# Reading a minibinder interface, mutation by mutation

One valine on a strand of the target, a pyridoxamine 5'-phosphate oxidase N-terminal domain-containing protein, meets the starting binder in two ways: it supplies a backbone hydrogen bond and a nonpolar surface to rest on. The binder is an 89-residue minibinder that lays its own strands across this part of the target.

Target sequence: MLTDDALSFLREYHLATLSTVGRSGRVHAVPVGFTYEDGVVRVIGSRGTQKFVNAERSGRASICSVDGAQWISFEGPARVSDDPEAVAHAVELYAARYRQPRPNPDRVVLEMTVEKILGSASFRG

Starting binder: SLSDYVYVRAAVSREEKDGELFAFIVVSDLNLNILYNSMKKLDESDAEEAFKKLLKSIEKLSKKAKDATFSYDEKDGQRSVDLLVPIKH

Predicted complex (target, then binder):
């Protein structure tokens, strides 16, 4: 269960490193915005980029957000969706946390069902 | 096996096309168990120097790990250096 400090961190402006596994077993890592809602981590972006190609093939992802001594990591199965309602919901969550993203007709959303949460002591209840 | 390797990526990258610029390091095994992660916001004027420092650090590390695979990439607004290091248990 996430503490109030963790929930505040997840509402504040903090980017993360999204890590995914490529076809060769090589790890790909990229900075992303992300949101957390009810056990689901969401990352929006353009279809066909490496993070989404990797996540669709492997079915898994890992994300770690760090600010100084505070950090939180989420791991779990992931899927990529182009469903208009799923993308619109993810955009609403992203905009509430960060900013309204620019229009993108190629937008998809990675949805990770969180299986494992790690983090600094104040984030673990 | 995948846990017999440590993967290191050090990069200068943006979150979005016009987003903020960051320097980051991630260290993981090939099962995506994250062993280390740092991320630091950069001013645009610092990007070249920041990447040169990251590159120098990874090159030094690669010399200590004789069997390491080193690669450089510059694509889609990210400049990265990757190191794949076999480990023995």
């Amino acid at each position: 269960m996430l503490t109030d400090d963790a929930l505040s961190f997840l509402r504040e402006y903090h980017l993360a490193t999204l890590s995914t596994v490529g076809r060769s077993g090589r790890v790909h890592a990229v900075p992303v915005g992300f949101t957390y809602e009810d056990g689901v981590v969401r990352v929006i972006g353009s279809r066909g980029t490496q993070k989404f190609v990797n996540a669709e093939r492997s079915g898994r992802a890992s994300i770690c957000s760090v600010d100084g001594a505070q950090w939180i990591s989420f791991e779990g199965p992931a899927r990529v969706s182009d469903d208009p309602e799923a993308v619109a919901h993810a955009v609403e969550l992203y905009a509430a946390r960060y900013r309204q993203p620019r229009p993108n007709p190629d937008r998809v959303v990675l949805e990770m069902t969180v299986e494992k949460i790690l983090g600094s002591a104040s984030f673990r209840g | 096996s995948l846990s017999d390797y440590v993967y290191v990526r050090a990069a200068v990258s943006r979150e979005e096309k016009d987003g903020e610029l960051f320097a980051f390091i991630v260290v993981s095994d090939l099962n995506l168990n994250i062993l280390y992660n740092s991320m630091k916001k950069l001013d645009e004027s610092d990007a070249e120097e920041a990447f040169k420092k990251l590159l120098k650090s990874i090159e030094k590390l690669s010399k200590k790990a004789k069997d390491a695979t080193f690669s450089y990439d510059e694509k889609d607004g990210q400049r990265s250096v990757d190191l794949l290091v076999p480990i023995k248990h």

That valine is the target's V27, touched by the binder's Y7 and L32. Further along, binder residues F22, F24, V26 and M39 cover a patch around the target's L15, T17, A29 and P31. All structures and changes in binding here come from computation, not from measurement. Each variant is made from the running best, initially the starting binder, and compared with it.

1. Problem: What does S13D+L32M do to the starting binder? Solution: The pair is predicted to weaken binding and is set aside. Binder S13 originally lies against the target's P31, while L32 reaches from a loop into a patch formed by the target's S19, T20, V21, V27, A61 and S62. The variant cannot be placed reliably on the target, and the effects of the added charge and the more flexible methionine cannot be separated.

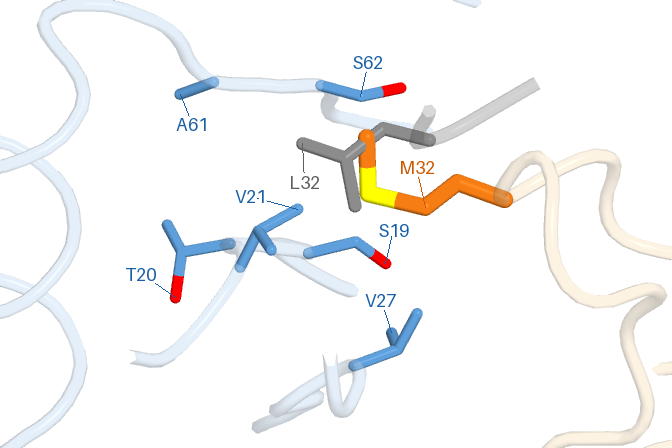
L32M beside target S19, T20, V21, V27, A61 and S62, with the old side chain gray, the new one orange and target residues blue. Only one of the repeated predictions is pictured each time, with dashes for its possible hydrogen bonds; the text counts only contacts that most of the models share.

2. Problem: How does S13F fare on its own? Solution: Predicted binding is weaker, so serine stays. The modelled arrangement is too uncertain to show the ring's contacts, but a plausible reading is that this position on the binder's first strand has little room against the target's P31.

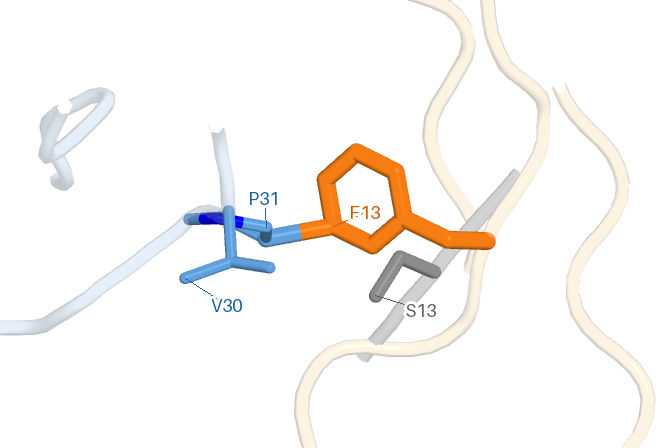
S13F beside target V30 and P31.

3. Problem: What follows from K17E, a charge reversal in a binder loop? Solution: Predicted affinity rises, and this variant becomes the running best. The lysine has no lasting partner, whereas glutamate forms a salt bridge with the target's R107, hydrogen bonds to its G45 backbone and rests against its I44 and Y94. Neighbouring binder E16 also engages target G45 and S46, although binder E15 loses its links to target Y94 and R99. An acid probably suits the nearby arginine and helps seat the whole loop.

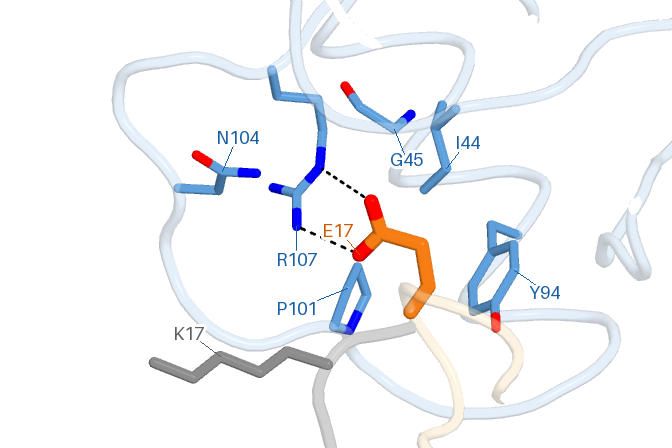
K17E near target I44, G45, Y94 and R107, with the old binder laid onto the new pose.

4. Problem: What if the same position turns aromatic, with E17Y? Solution: Predicted affinity falls sharply, and E17 is kept. Tyrosine lacks the charge needed for the salt bridge to the target's R107, which may account for the loss. No dependable structure emerges to show where the ring goes.

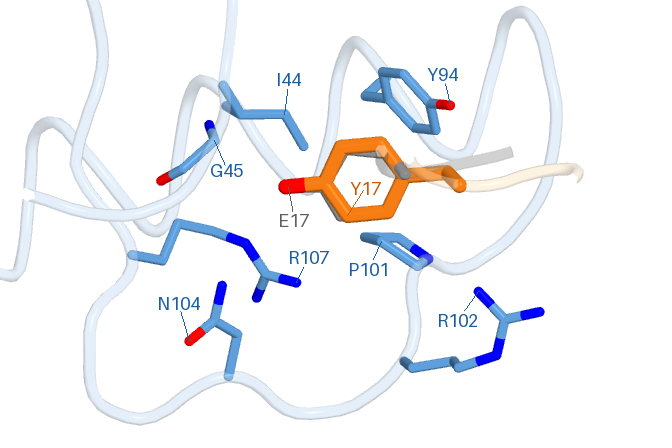
E17Y among target I44, G45, Y94, N104 and R107.

5. Problem: How does Y7Q affect the binder's first strand? Solution: It is predicted to strengthen binding greatly and joins K17E in the running best. Glutamine preserves the tyrosine's packing and backbone hydrogen bond with target V27, and also lies against target R26. Binder L84 gains contact with that arginine and binder N37 with target V66, while the backbone of binder L32 loses a hydrogen bond to target S62. A slimmer polar side chain may let the strands settle together, though these modest shifts do not fully explain so large a gain.

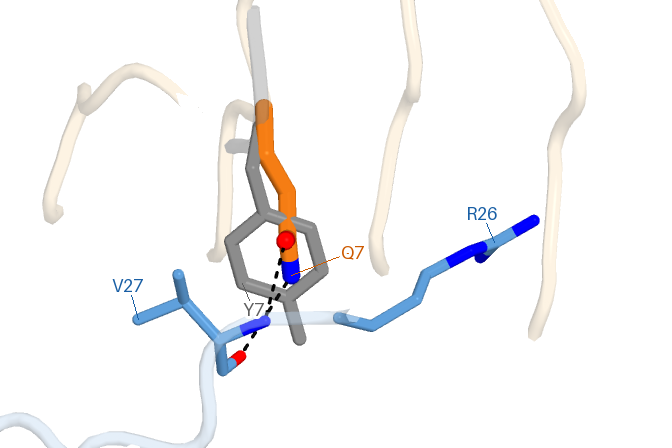
Y7Q beside target R26 and V27.

6. Problem: Does shortening an acid with E15D matter? Solution: Predicted binding is about the same, and the running best keeps E15. Aspartate still touches the target's L15 and P31 but no longer reaches its V32 or G33 backbone. Binder V26 also leaves target A29. A new hydrogen bond between binder E20 and target Y13 may offset these losses.

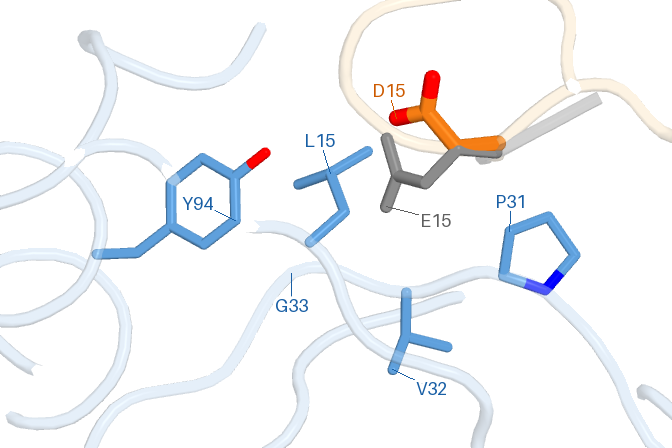
E15D with target L15, P31, V32, G33 and Y94.

7. Problem: What comes of E16Y, one position along? Solution: The mutation is predicted to impair binding and is dropped. Glutamate hydrogen bonds to both the backbone and side chain of target S46 and forms a salt bridge with target K51. Tyrosine still touches the target's G45 and hydrogen bonds to its S46 and N104, but this apparently does not repay the lost charge pair and backbone bond.

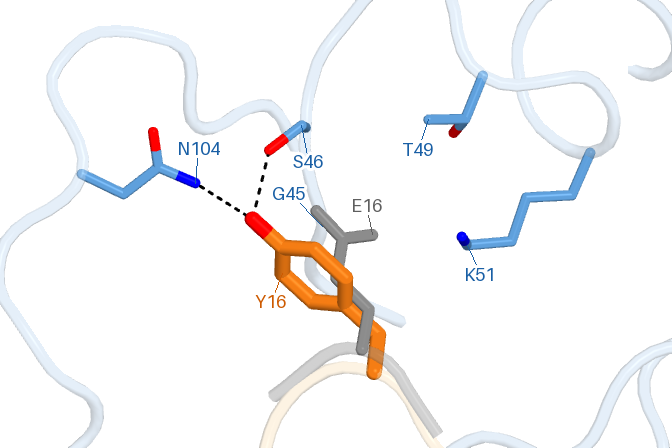
E16Y near target G45, S46, K51 and N104.

8. Problem: How do the hydrophobic replacements R9L+L84W compare? Solution: Predicted affinity hardly moves, and neither is carried forward. Binder R9 lies along the target's H28 and A29, which leucine only grazes. Tryptophan keeps L84's contact with target R26 and extends to target G25. That arginine also trades a hydrogen bond with binder S71 for a salt bridge with binder D82, so gains and losses may cancel.

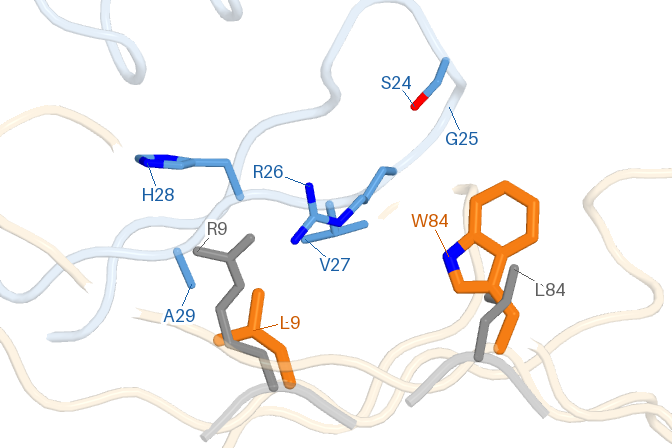
R9L+L84W along the target stretch from S24 to A29.

9. Problem: What is the effect of E15D+N37E? Solution: Predicted affinity decreases, leaving the running best as it is. Binder D15 only skims the target's P31, V32 and G33. Binder E37 keeps the asparagine's hydrogen bond to target T17 but leaves target V66, and binder F24 loses contact with target T17 and V30. Since E15D alone makes little difference, the likely cause is the combination or N37E itself, which puts a charge beside a largely nonpolar surface.

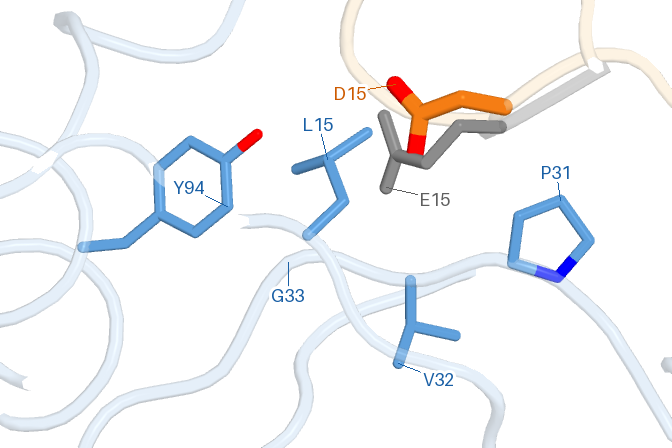
The E15D mutation of this pair, with target L15, P31, V32, G33 and Y94.

10. Problem: What happens when L32F puts a ring in the loop facing target V21? Solution: Predicted binding is much weaker, and leucine remains. Phenylalanine touches most of the same patch, but loses the target's V21 and picks up its R60. Binder R9, V26 and N37 each give up packing elsewhere, suggesting that the larger, flatter side chain nudges the binder out of position.

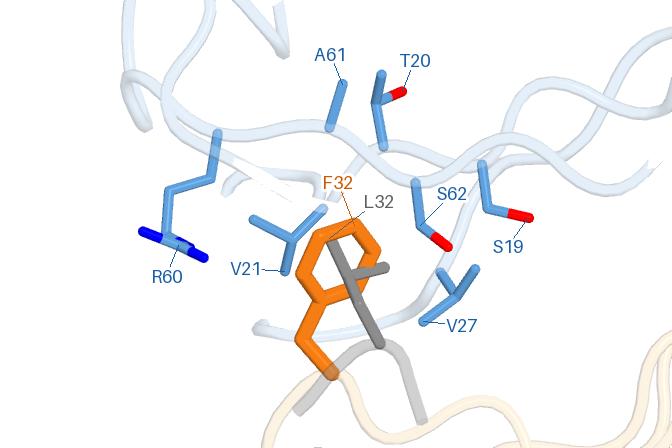
L32F among target S19, T20, V21, V27, R60, A61 and S62.

11. Problem: And if L32G removes that side chain? Solution: This is predicted to weaken binding severely, so it is not kept. Where leucine fills the patch, glycine merely brushes the target's V27 and S62. Binder R9 and F24 also lose their contacts with target A29 and T17, respectively. The likely cost is lost nonpolar burial, perhaps with a floppier loop.

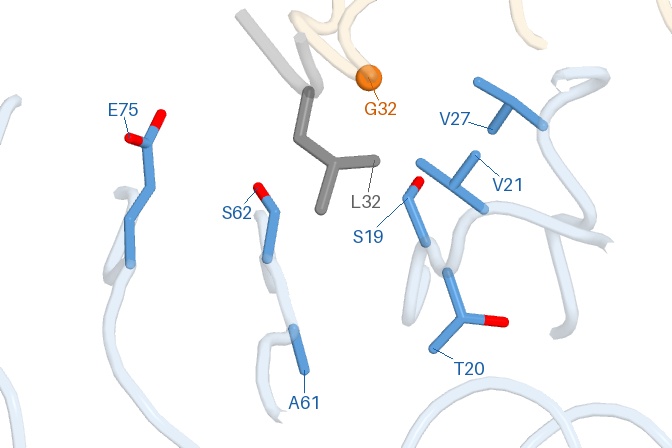
L32G with target S19, T20, V21, V27, A61 and S62.

12. Problem: What does an extra methyl group do in S28T? Solution: Predicted binding is essentially unchanged, and S28 stays. On the binder's second strand, serine is only just within reach of target V27, and threonine makes similarly faint contact with target S19 and V27. Gains elsewhere, including binder I34 against target C64, come with losses such as binder V26 against target A29.

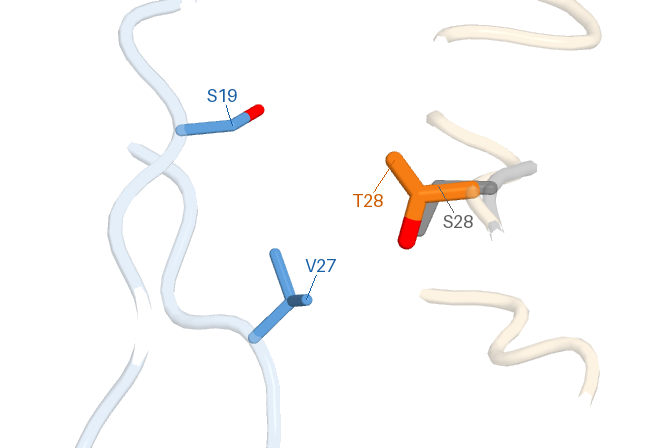
S28T beside target S19 and V27.

13. Problem: How does T69E, on the binder's fourth strand, turn out? Solution: Predicted affinity holds about level, so the mutation is not adopted. Threonine scarcely meets the target's R26, while glutamate forms a salt bridge with it. Such a pair can be worth little when both charges are already well served by water, which may be the case here.

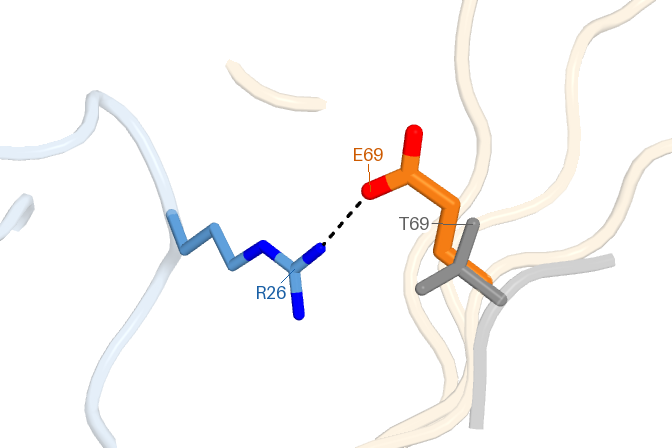
T69E beside target R26.

14. Problem: What does R9P do in the first strand? Solution: It is predicted to impair binding heavily, and R9 is retained. The arginine rests on the target's H28 and A29, but the proline variant has no trustworthy placement. Because leucine is tolerated here, at least alongside L84W, the backbone is the likelier issue: proline lacks an amide hydrogen and often distorts strands.

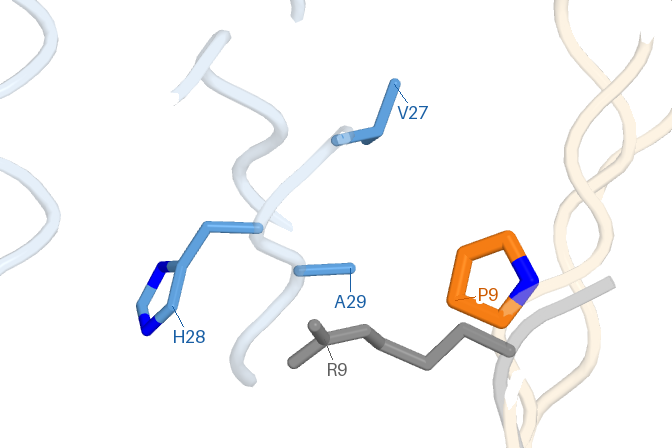
R9P with target V27, H28 and A29.

15. Problem: How does the loop respond to L32W? Solution: Predicted affinity falls steeply, and the running best keeps L32. Tryptophan contacts the target's T20, V21, R60 and A61 but misses its S19, V27 and S62. Binder F24 and L84 lose packing too. Taken with phenylalanine and glycine, this suggests a patch that needs filling but accommodates large rings poorly.

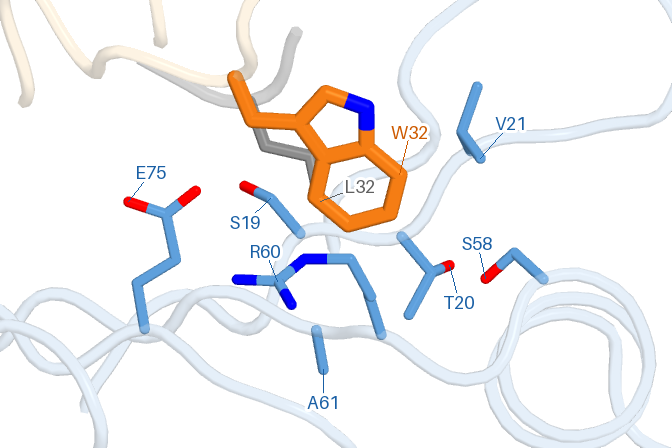
L32W near target S19, T20, V21, R60 and A61.

16. Problem: What results from adding positive charge with E16R+F24K? Solution: Predicted binding is far weaker, and both mutations are discarded. Arginine replaces the acid paired with target K51, and lysine replaces the ring covering target T17, A29, V30 and P31. Charge repulsion and lost hydrophobic packing are both plausible, but the new geometry is uncertain and neither mutation is tested alone.

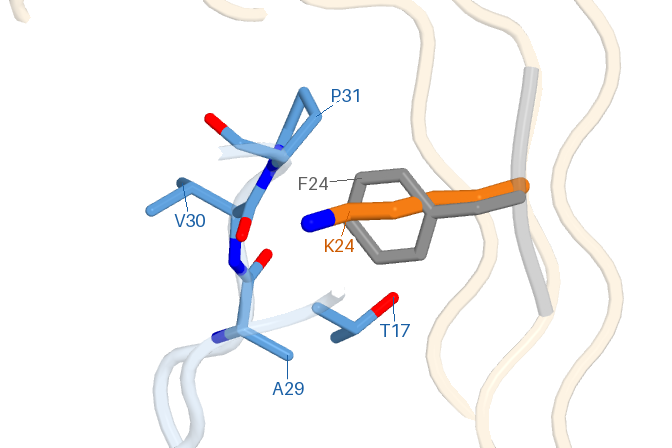
The F24K mutation of this pair, with target T17, A29, V30 and P31.

17. Problem: What do the loop mutations D18S+D76E bring? Solution: Predicted affinity increases, and both enter the running best. Serine gives up D18's hydrogen bonds to target Y13 and Y94 and its salt bridge to target R99, but binder E20 and E15 now bond to those tyrosines, respectively. The longer E76 keeps a hydrogen bond to the backbone of target Q50 and adds packing against target T49 and Q50. The benefit could come from either mutation or both.

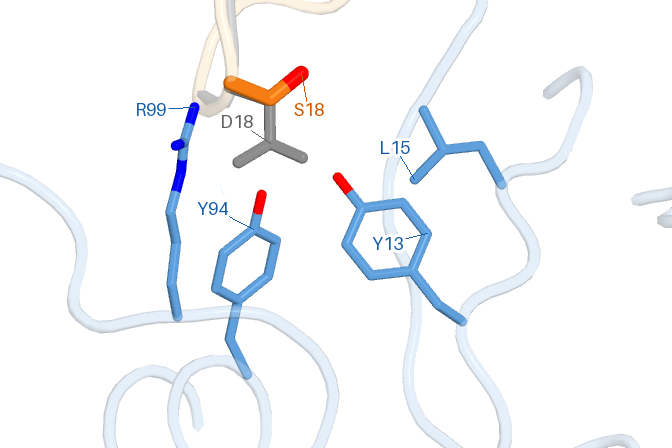
The D18S mutation of this pair, with target Y13, L15, Y94 and R99.

18. Problem: Does R9H make a difference? Solution: Predicted affinity is much as before, so arginine stays. Histidine loses the contact with target H28, but still lies against target A29 and adds a hydrogen bond to its backbone. It looks like an even trade, suggesting that a full positive charge is unnecessary here.

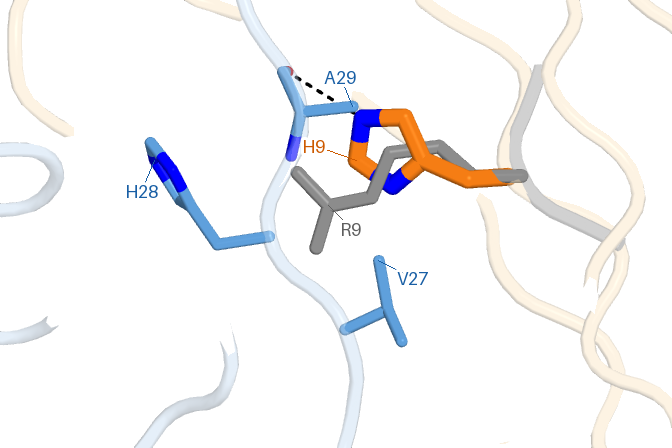
R9H beside target V27, H28 and A29.

19. Problem: How does S13A+H89S compare? Solution: Predicted binding shows no clear change, and the pair is not taken up. Alanine meets target P31 as serine does, consistent with small size mattering more than the hydroxyl. At the binder's C-terminus, neither histidine nor serine makes lasting contact with the target.

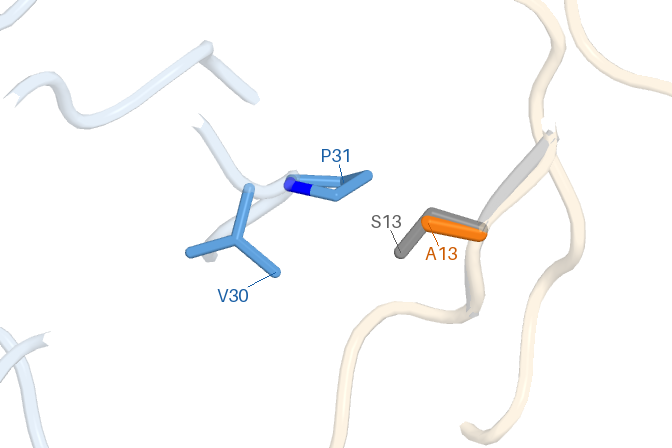
The S13A mutation of this pair, with target V30 and P31.

The best design overall is variant 17, which carries Y7Q+K17E+D18S+D76E and has far stronger predicted binding than the start.

Final binder: SLSDYVQVRAAVSREEESGELFAFIVVSDLNLNILYNSMKKLDESDAEEAFKKLLKSIEKLSKKAKDATFSYDEKEGQRSVDLLVPIKH

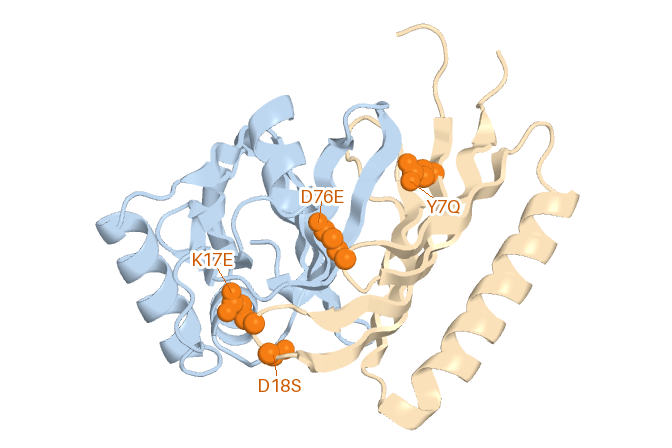
The whole final complex, with the target pale blue, the binder pale orange and the side chains that differ from the start as orange spheres.

For this target, the predictions favor a closely fitted nonpolar centre. Binder F22, F24, V26 and M39 cover the surface around target L15, T17, A29 and P31, although their role is inferred mainly from contacts. The evidence is firmer at binder position 32, where leucine far outperforms glycine, phenylalanine and tryptophan. Binder position 13 appears to need a small side chain, and position 7 does much better with glutamine than tyrosine against the backbone of target V27.

Around that centre, the predictions favor acids at binder positions 16 and 17, where glutamates reach the target's K51 and R107 and also pack against nearby residues. Binder S18 and E76 are supported as a pair. A salt bridge alone, such as the one from binder position 69 to target R26, brings no evident gain. The changes to avoid are rings at binder positions 13, 16, 17 and 32, glycine at 32 and proline at the otherwise tolerant position 9. Charges at binder positions 24 and 37 also look unfavorable, though that evidence comes only from paired mutations.